A nanobody against a bacterial DUF4174 domain-containing protein

The surface this nanobody covers, on a bacterial DUF4174 domain-containing protein, combines a patch of hydrophobic side chains, a loop bearing asparagine and tyrosine, and a stretch rich in acids and lysines. Structures and outcomes alike are computed, so every effect on binding is a call about a predicted interface and never a measurement.

Target sequence: MLFKTILVLMVNLISMENINHINDLKWNYRVLVVKNNEEIDLSNKINLFKKEFDERDFIIIYTDGQSSFLNNRTMSNYFTKSVLKKIKNFESSNYLFLIGKDGDLKNSYSSEIQIERIFSDVDKMPMRKFEVLKRIKKKS

Starting nanobody: QVQLVESGGALVQPGGSLRLSCAASGFTGSPSNVRWYRQAPGKEREWVAGMQVLFGLTSYEDSVKGRFTISRDDARNTVYLQMNSLKPEDTAVYYCNVNNGGDYWGQGTQVTVSS

Backbone model:
Amino acid sequence: MLFKTILVLMVNLISMENINHINDLKWNYRVLVVKNNEEIDLSNKINLFKKEFDERDFIIIYTDGQSSFLNNRTMSNYFTKSVLKKIKNFESSNYLFLIGKDGDLKNSYSSEIQIERIFSDVDKMPMRKFEVLKRIKKKS
Amino acid sequence: QVQLVESGGALVQPGGSLRLSCAASGFTGSPSNVRWYRQAPGKEREWVAGMQVLFGLTSYEDSVKGRFTISRDDARNTVYLQMNSLKPEDTAVYYCNVNNGGDYWGQGTQVTVSS
């Protein structure tokens, strides 16, 4: 009884709600990693596009280089390390990093970019074209 | 065979409440993303709300935020849209949409808000 109870609690602690690595998002979500700090805060700019990000299966991850945040929730140290490794260079001039559903870094952008360019880049990807094509067939 | 069936649409007075259901069947796993859309007569279909199921993250169109709540019952494989403080401009056919390796739509359920 006691060992079964402990095992059940341990399995529950590693459930889907306890994402520990950015690769856990592969095939379900596109990811936009956003560098935010006291000098540059892109959250208001990004929040204007809730619909467009939702429709393209995006998760938005903010990082200051020490922690990472998803919907105002602080993610684990392991998750943050995986995010920083994926974008390779926190100190670059780029502030937004597009990660495809395959988990690969697809593009990066300066803080001055028009957010619509991110959607244009996604919409050119074969997987996105397939998603949209299925949507059109269902409507007809 | 994947199927989505919406239900719960009705005629209600302004200020009323409704709960829409979207029952999913035939999926080989949990959907990763669920959305509600609506289409009023003579208008294009518009996004209303979305949920990333993995994190339970929700987002809403500004005109419905604070009045509508998207939720999910894992045990029943059903998604809900709780609609409170309904207004005549909420009158539309409501559709659920699931994208999990494919783009699936239900047939829709009619909501009419009229005094």
């Amino acid at each position: 009884m006691l060992f079964k109870t402990i095992l059940v609690l341990m399995v529950n602690l590693i459930s889907m709600e306890n994402i520990n690595h950015i690769n856990d998002l592969k095939w379900n979500y596109r990811v936009l990693v956003v560098k935010n700090n006291e000098e540059i805060d892109l959250s208001n700019k990004i929040n204007l596009f809730k619909k467009e990000f939702d429709e393209r299966d995006f998760i938005i991850i903010y990082t200051d280089g020490q922690s990472s945040f998803l919907n105002n929730r602080t993610m684990s140290n392991y998750f943050t390390k995986s995010v920083l490794k994926k974008i390779k260079n926190f100190e670059s001039s780029n502030y937004l990093f597009l990660i495809g559903k395959d988990g690969d870094l697809k593009n990066s952008y300066s803080s001055e970019i028009q957010i619509e360019r991110i959607f244009s880049d996604v919409d050119k990807m074969p997987m996105r074209k397939f998603e949209v094509l299925k949507r059109i067939k269902k409507k007809s | 065979q994947v199927q989505l069936v919406e239900s719960g649409g009705a005629l209600v007075q302004p200020g009323g409440s409704l709960r829409l259901s979207c029952a999913a069947s035939g999926f080989t796993g949990s959907p990763s993303n669920v959305r509600w859309y609506r289409q009023a007569p003579g208008k294009e279909r518009e996004w209303v709300a979305g949920m990333q199921v993995l994190f339970g993250l929700t987002s809403y169109e500004d005109s419905v935020k604070g009045r509508f709540t998207i939720s999910r019952d894992d045990a029943r494989n059903t998604v809900y849209l709780q609609m409170n403080s309904l207004k005549p401009e909420d009158t539309a056919v409501y559709y659920c949409n699931v994208n999990n390796g494919g783009d699936y739509w239900g047939q829709g359920t009619q909501v009419t808000v009229s005094s």

Numbering runs sequentially along each chain, without an antibody scheme. Every swap is in the binder and is made on the incumbent, the best design so far.

What happens with N33→G and R35→K, when these CDR1 residues hydrogen-bond to the target's D57 and form salt bridges with its D54 and D57, respectively? The modelled interface deteriorates sharply, and the binder cannot be placed with confidence. Glycine has no side chain to donate a hydrogen bond, and lysine bridges two acids less readily than arginine, so either swap could be responsible.

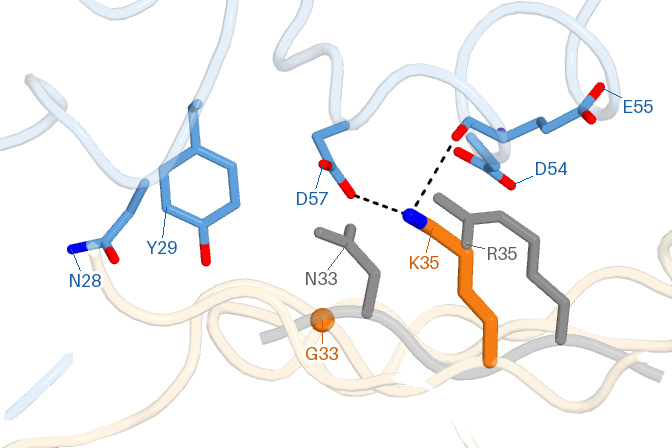
R35→K and N33→G near the target's N28, Y29, D54, E55 and D57, with old side chains gray, new ones orange and target residues blue. These views use one predicted model apiece and draw its polar contacts as dashes; the text goes by what most predictions agree on, which may be fewer bonds.

In CDR2, F55 rests against the target's I19, L25, I59 and L70; how does F55→R fare? It brings a steep deterioration in the modelled interface, leaving no reliable pose. A charged group is probably costly to bury among these hydrophobic side chains.

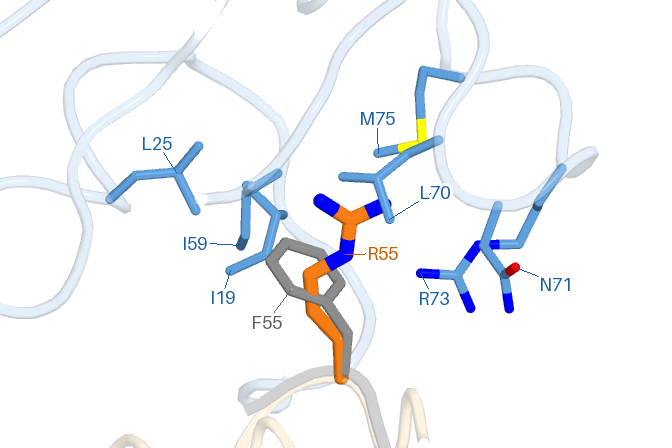
F55→R overlaid on the earlier pose, near the target's I19, L25, I59 and L70.

What does G50→P do at a CDR2 position that only grazes the target's D54? The modelled interface deteriorates badly, and no convincing arrangement emerges. So little contact cannot explain this, but proline may distort the binder's backbone at the base of the loop.

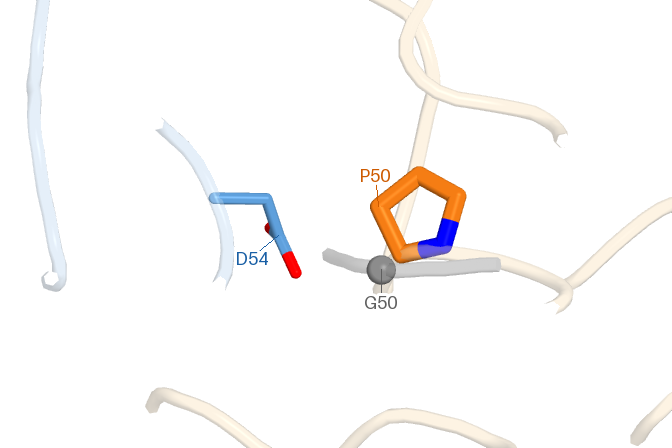
G50→P overlaid on the earlier pose, beside the target's D54.

How does L57→G play out, given that this CDR2 leucine lies against the target's L70 and N71? The modelled interface deteriorates. Glycine merely brushes the target's K50, the binder shifts, and its R35 and W47 lose their polar side-chain links to the target's D54. The leucine likely helps hold the binder in position.

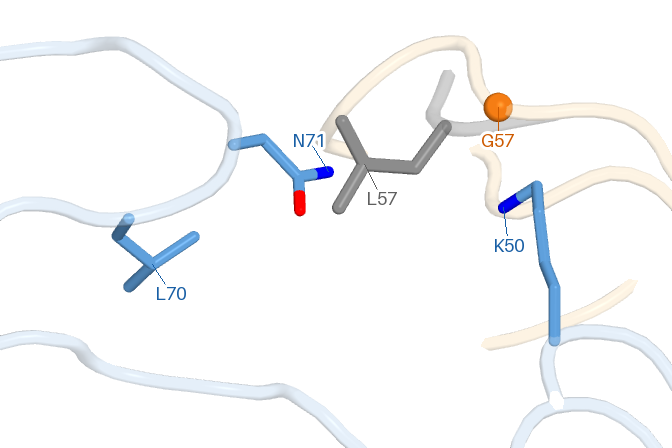
L57→G with the target's K50, L70 and N71.

What follows from L54→K, where the CDR2 leucine packs with the target's I19 and Y29 and its backbone hydrogen-bonds to Y29? A large deterioration of the modelled interface follows, with no dependable pose. Lysine's charge presumably suits this hydrophobic spot poorly.

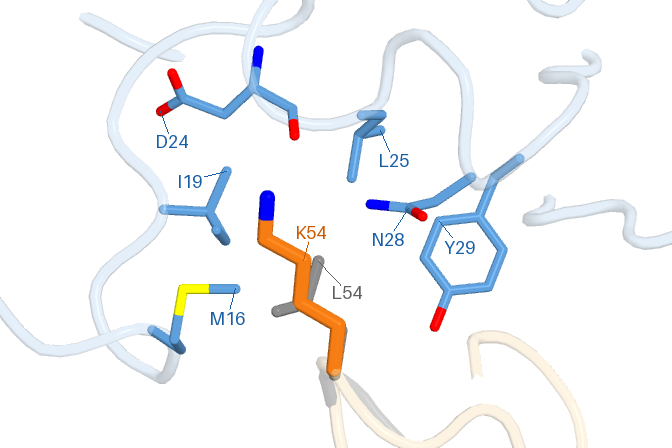
L54→K overlaid on the earlier pose, near the target's M16, I19, L25 and Y29.

And L54→F together with S32→L, whose CDR1 serine touches the target's N28 and bonds through its backbone to Y29? Here the modelled interface deteriorates. L32 keeps those contacts and adds packing on Y29, but F54 leaves the target's I19 and Y29 for S15. The pose moves, and the binder's R35 loses its salt bridge to the target's D54. The ring may fit poorly, though the two swaps cannot be separated.

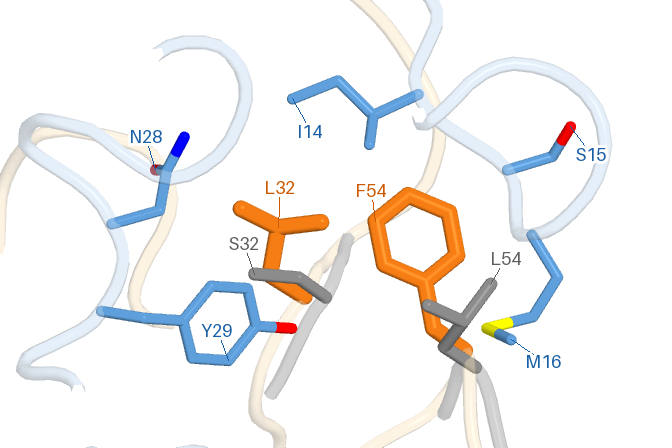
L54→F and S32→L near the target's S15, N28 and Y29, with the old binder overlaid on the new pose.

V53 in CDR2 hardly reaches the target's Y29, so what comes of V53→Y? The result is a deterioration in the modelled interface. Tyrosine makes the same faint contact, which leaves the loss unexplained.

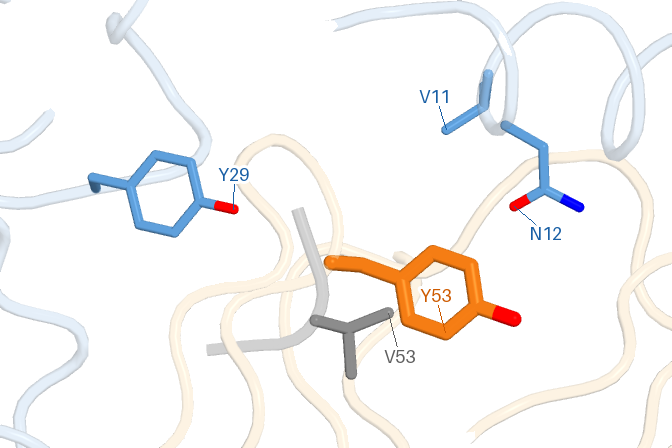
V53→Y with the target's V11, N12 and Y29.

What if V53→I accompanies G50→P, both at positions on the margin of the contact? The modelled interface deteriorates severely, and placement becomes uncertain. Proline does this alone, so little can be learned about the isoleucine.

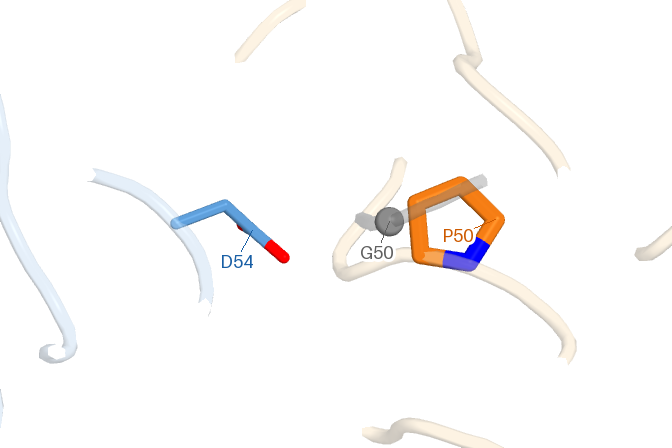
G50→P beside the target's D54.

How does a design fare with F55→L, in the hydrophobic patch, and N99→F, where the CDR3 asparagine skims the target's D57? The modelled interface improves, and both swaps enter the incumbent. In a shifted pose, L55 meets the target's M16 and N71, while F99 lies against its N28 and K101. Leucine keeps position 55 hydrophobic and the new ring plausibly adds buried surface, but neither earns the credit alone.

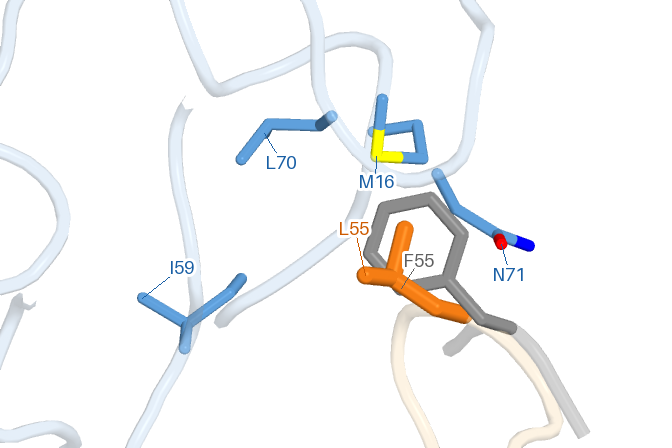
F55→L near the target's M16, I59, L70 and N71, with the old binder overlaid on the new pose.

What is the effect of G101→R, at a CDR3 glycine in light contact with the target's W27 and N28? This swap improves the modelled interface and is carried forward. R101 packs against W27 and its backbone hydrogen-bonds to N28, although the binder's S32 loses its bond to the target's Y29. A long, flat-tipped side chain can probably cover tryptophan surface that glycine leaves bare.

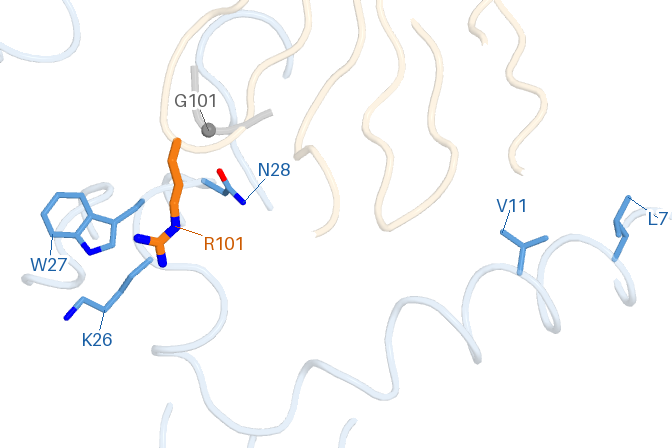
G101→R with the target's K26, W27 and N28.

M51 in CDR2 has no lasting contact with the target; what does M51→R bring? The modelled interface is essentially unchanged, and the incumbent stays. Arginine finds no steady partner either, which likely explains the indifference.

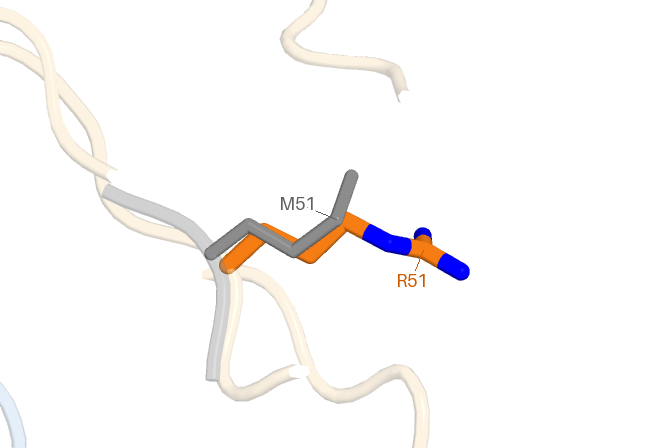
M51→R, with no target residue near enough to draw.

What about S30→Y in CDR1 with T58→I in CDR2, where the serine grazes the target's N28 and the threonine's backbone bonds to its K50? Together they make the modelled interface deteriorate. Y30 only brushes the target's L13, and I58 holds no steady contact. The binder gains contacts with the target's V11, but its S32 loses packing on N28 and Y29, possibly the costlier change.

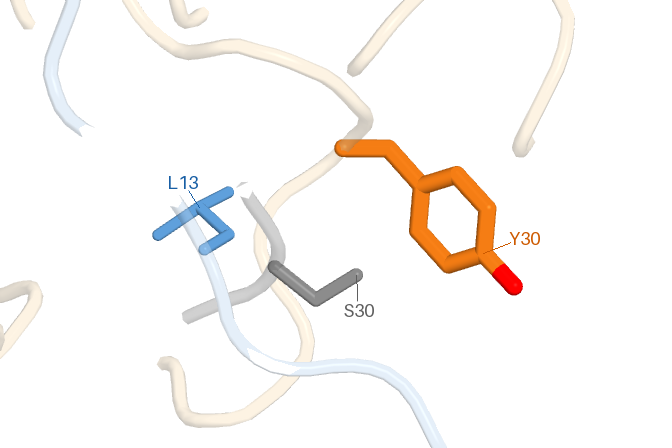
S30→Y near the target's L13, with the old binder overlaid on the new pose.

How does N100→I turn out, replacing a CDR3 asparagine that scarcely meets the target's N28? An improvement in the modelled interface makes this design the incumbent. I100 nestles against the target's M10 and N12, and the binder's R35 and W47 regain their links to the target's D54, while a few CDR2 contacts lapse. A branched hydrophobic side chain seems a natural partner for the methionine.

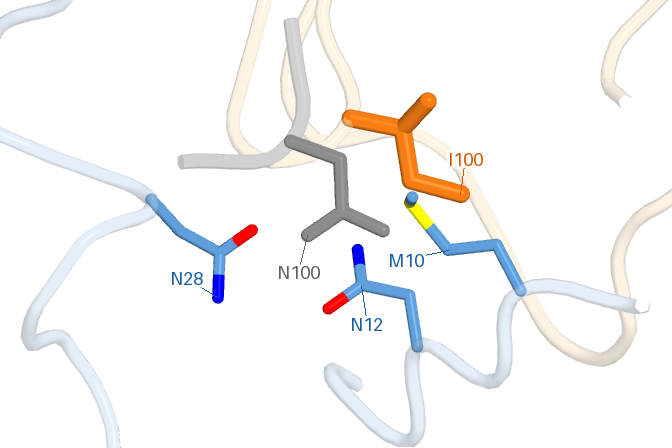
N100→I with the target's M10, N12 and N28.

What results from P31→S and R101→Y, when the CDR1 proline lightly touches the target's N12 and I14 and the arginine rests on its W27? The modelled interface deteriorates, so neither is kept. Y101 contacts the target's W27 and N28, and the backbone of S31 bonds to N28 and Y29, but the binder's S32 loses its own bonds to that pair. Removing proline may rearrange CDR1, though the tyrosine could also be responsible.

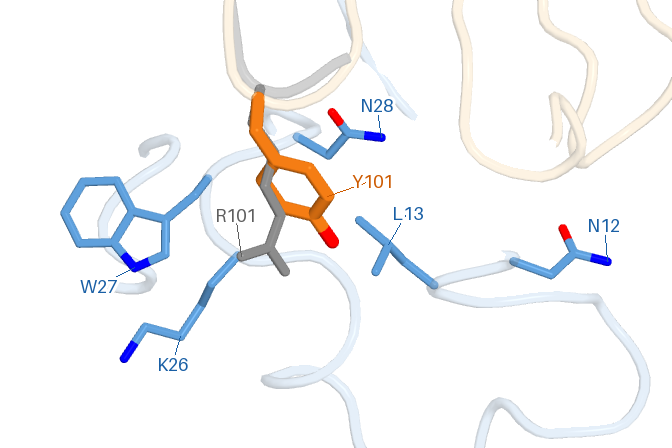
R101→Y with the target's N12, K26, W27 and N28.

T28 in CDR1 pairs backbone to backbone with the target's M10 and N12; where does T28→S lead? The modelled interface holds about level, and the incumbent remains. Serine makes the same bonds, so threonine's methyl group appears dispensable.

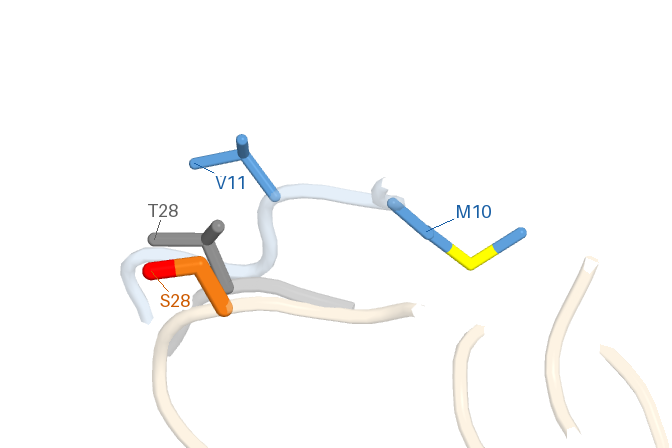
T28→S with the target's M10 and V11.

What happens when F27→G joins R35→K, with the CDR1 phenylalanine lying on the target's M10 and the arginine bridging its D54 and D57? The modelled interface deteriorates drastically, and no trustworthy pose is found. Glycine removes the ring and may loosen the loop. R35→K now appears in two designs that lose their pose, which is suggestive, but it is never tested alone.

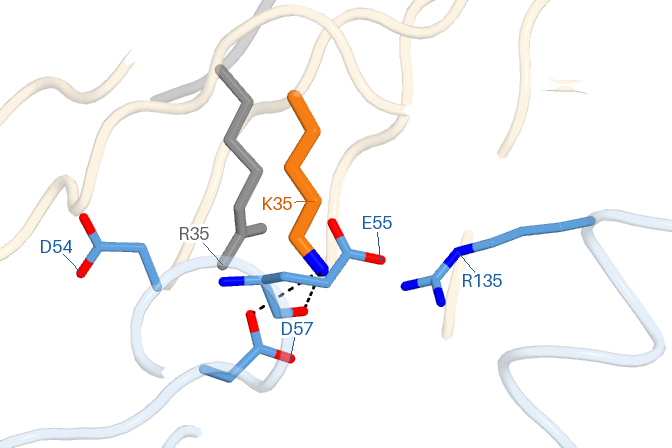
R35→K with the target's D54, E55, D57 and R135.

The best design overall carries F55→L, N99→F, N100→I and G101→R. Its modelled interface is greatly improved over the start and is predicted with confidence.

Final nanobody: QVQLVESGGALVQPGGSLRLSCAASGFTGSPSNVRWYRQAPGKEREWVAGMQVLLGLTSYEDSVKGRFTISRDDARNTVYLQMNSLKPEDTAVYYCNVFIRGDYWGQGTQVTVSS

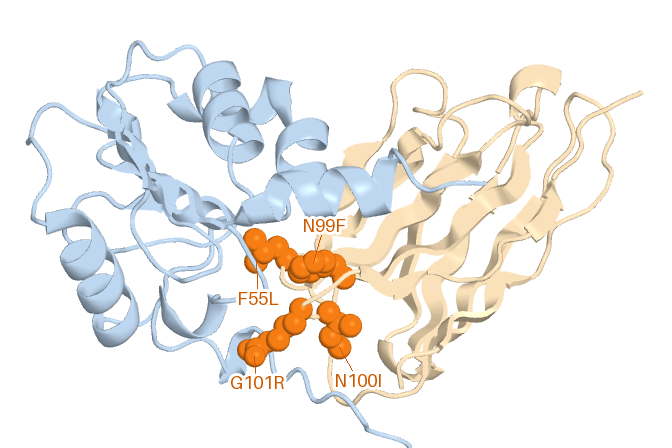
The final complex, with the target pale blue, the binder pale orange and side chains that differ from the start as orange spheres.

Against this target, the predictions favor hydrophobic CDR2 side chains, with leucines at binder positions 54 and 55 covering the patch around the target's M16, I19, Y29, I59 and L70, and leucine over glycine at 57. In CDR3 they favor isoleucine at 100 against the target's M10 and arginine at 101 against its W27, along with phenylalanine at 99, which is tested only in a pair.

The favored designs also keep the binder's R35 at the target's acidic D54 and D57, its S32 at N28 and Y29, and its F27 and nearby CDR1 backbone along M10 and N12, although the side chains at 27, 32 and 35 are never varied singly. Binder positions 28 and 51 tolerate the swaps tried. The predictions argue against positive charge at 54 or 55, proline at 50 and tyrosine at 53.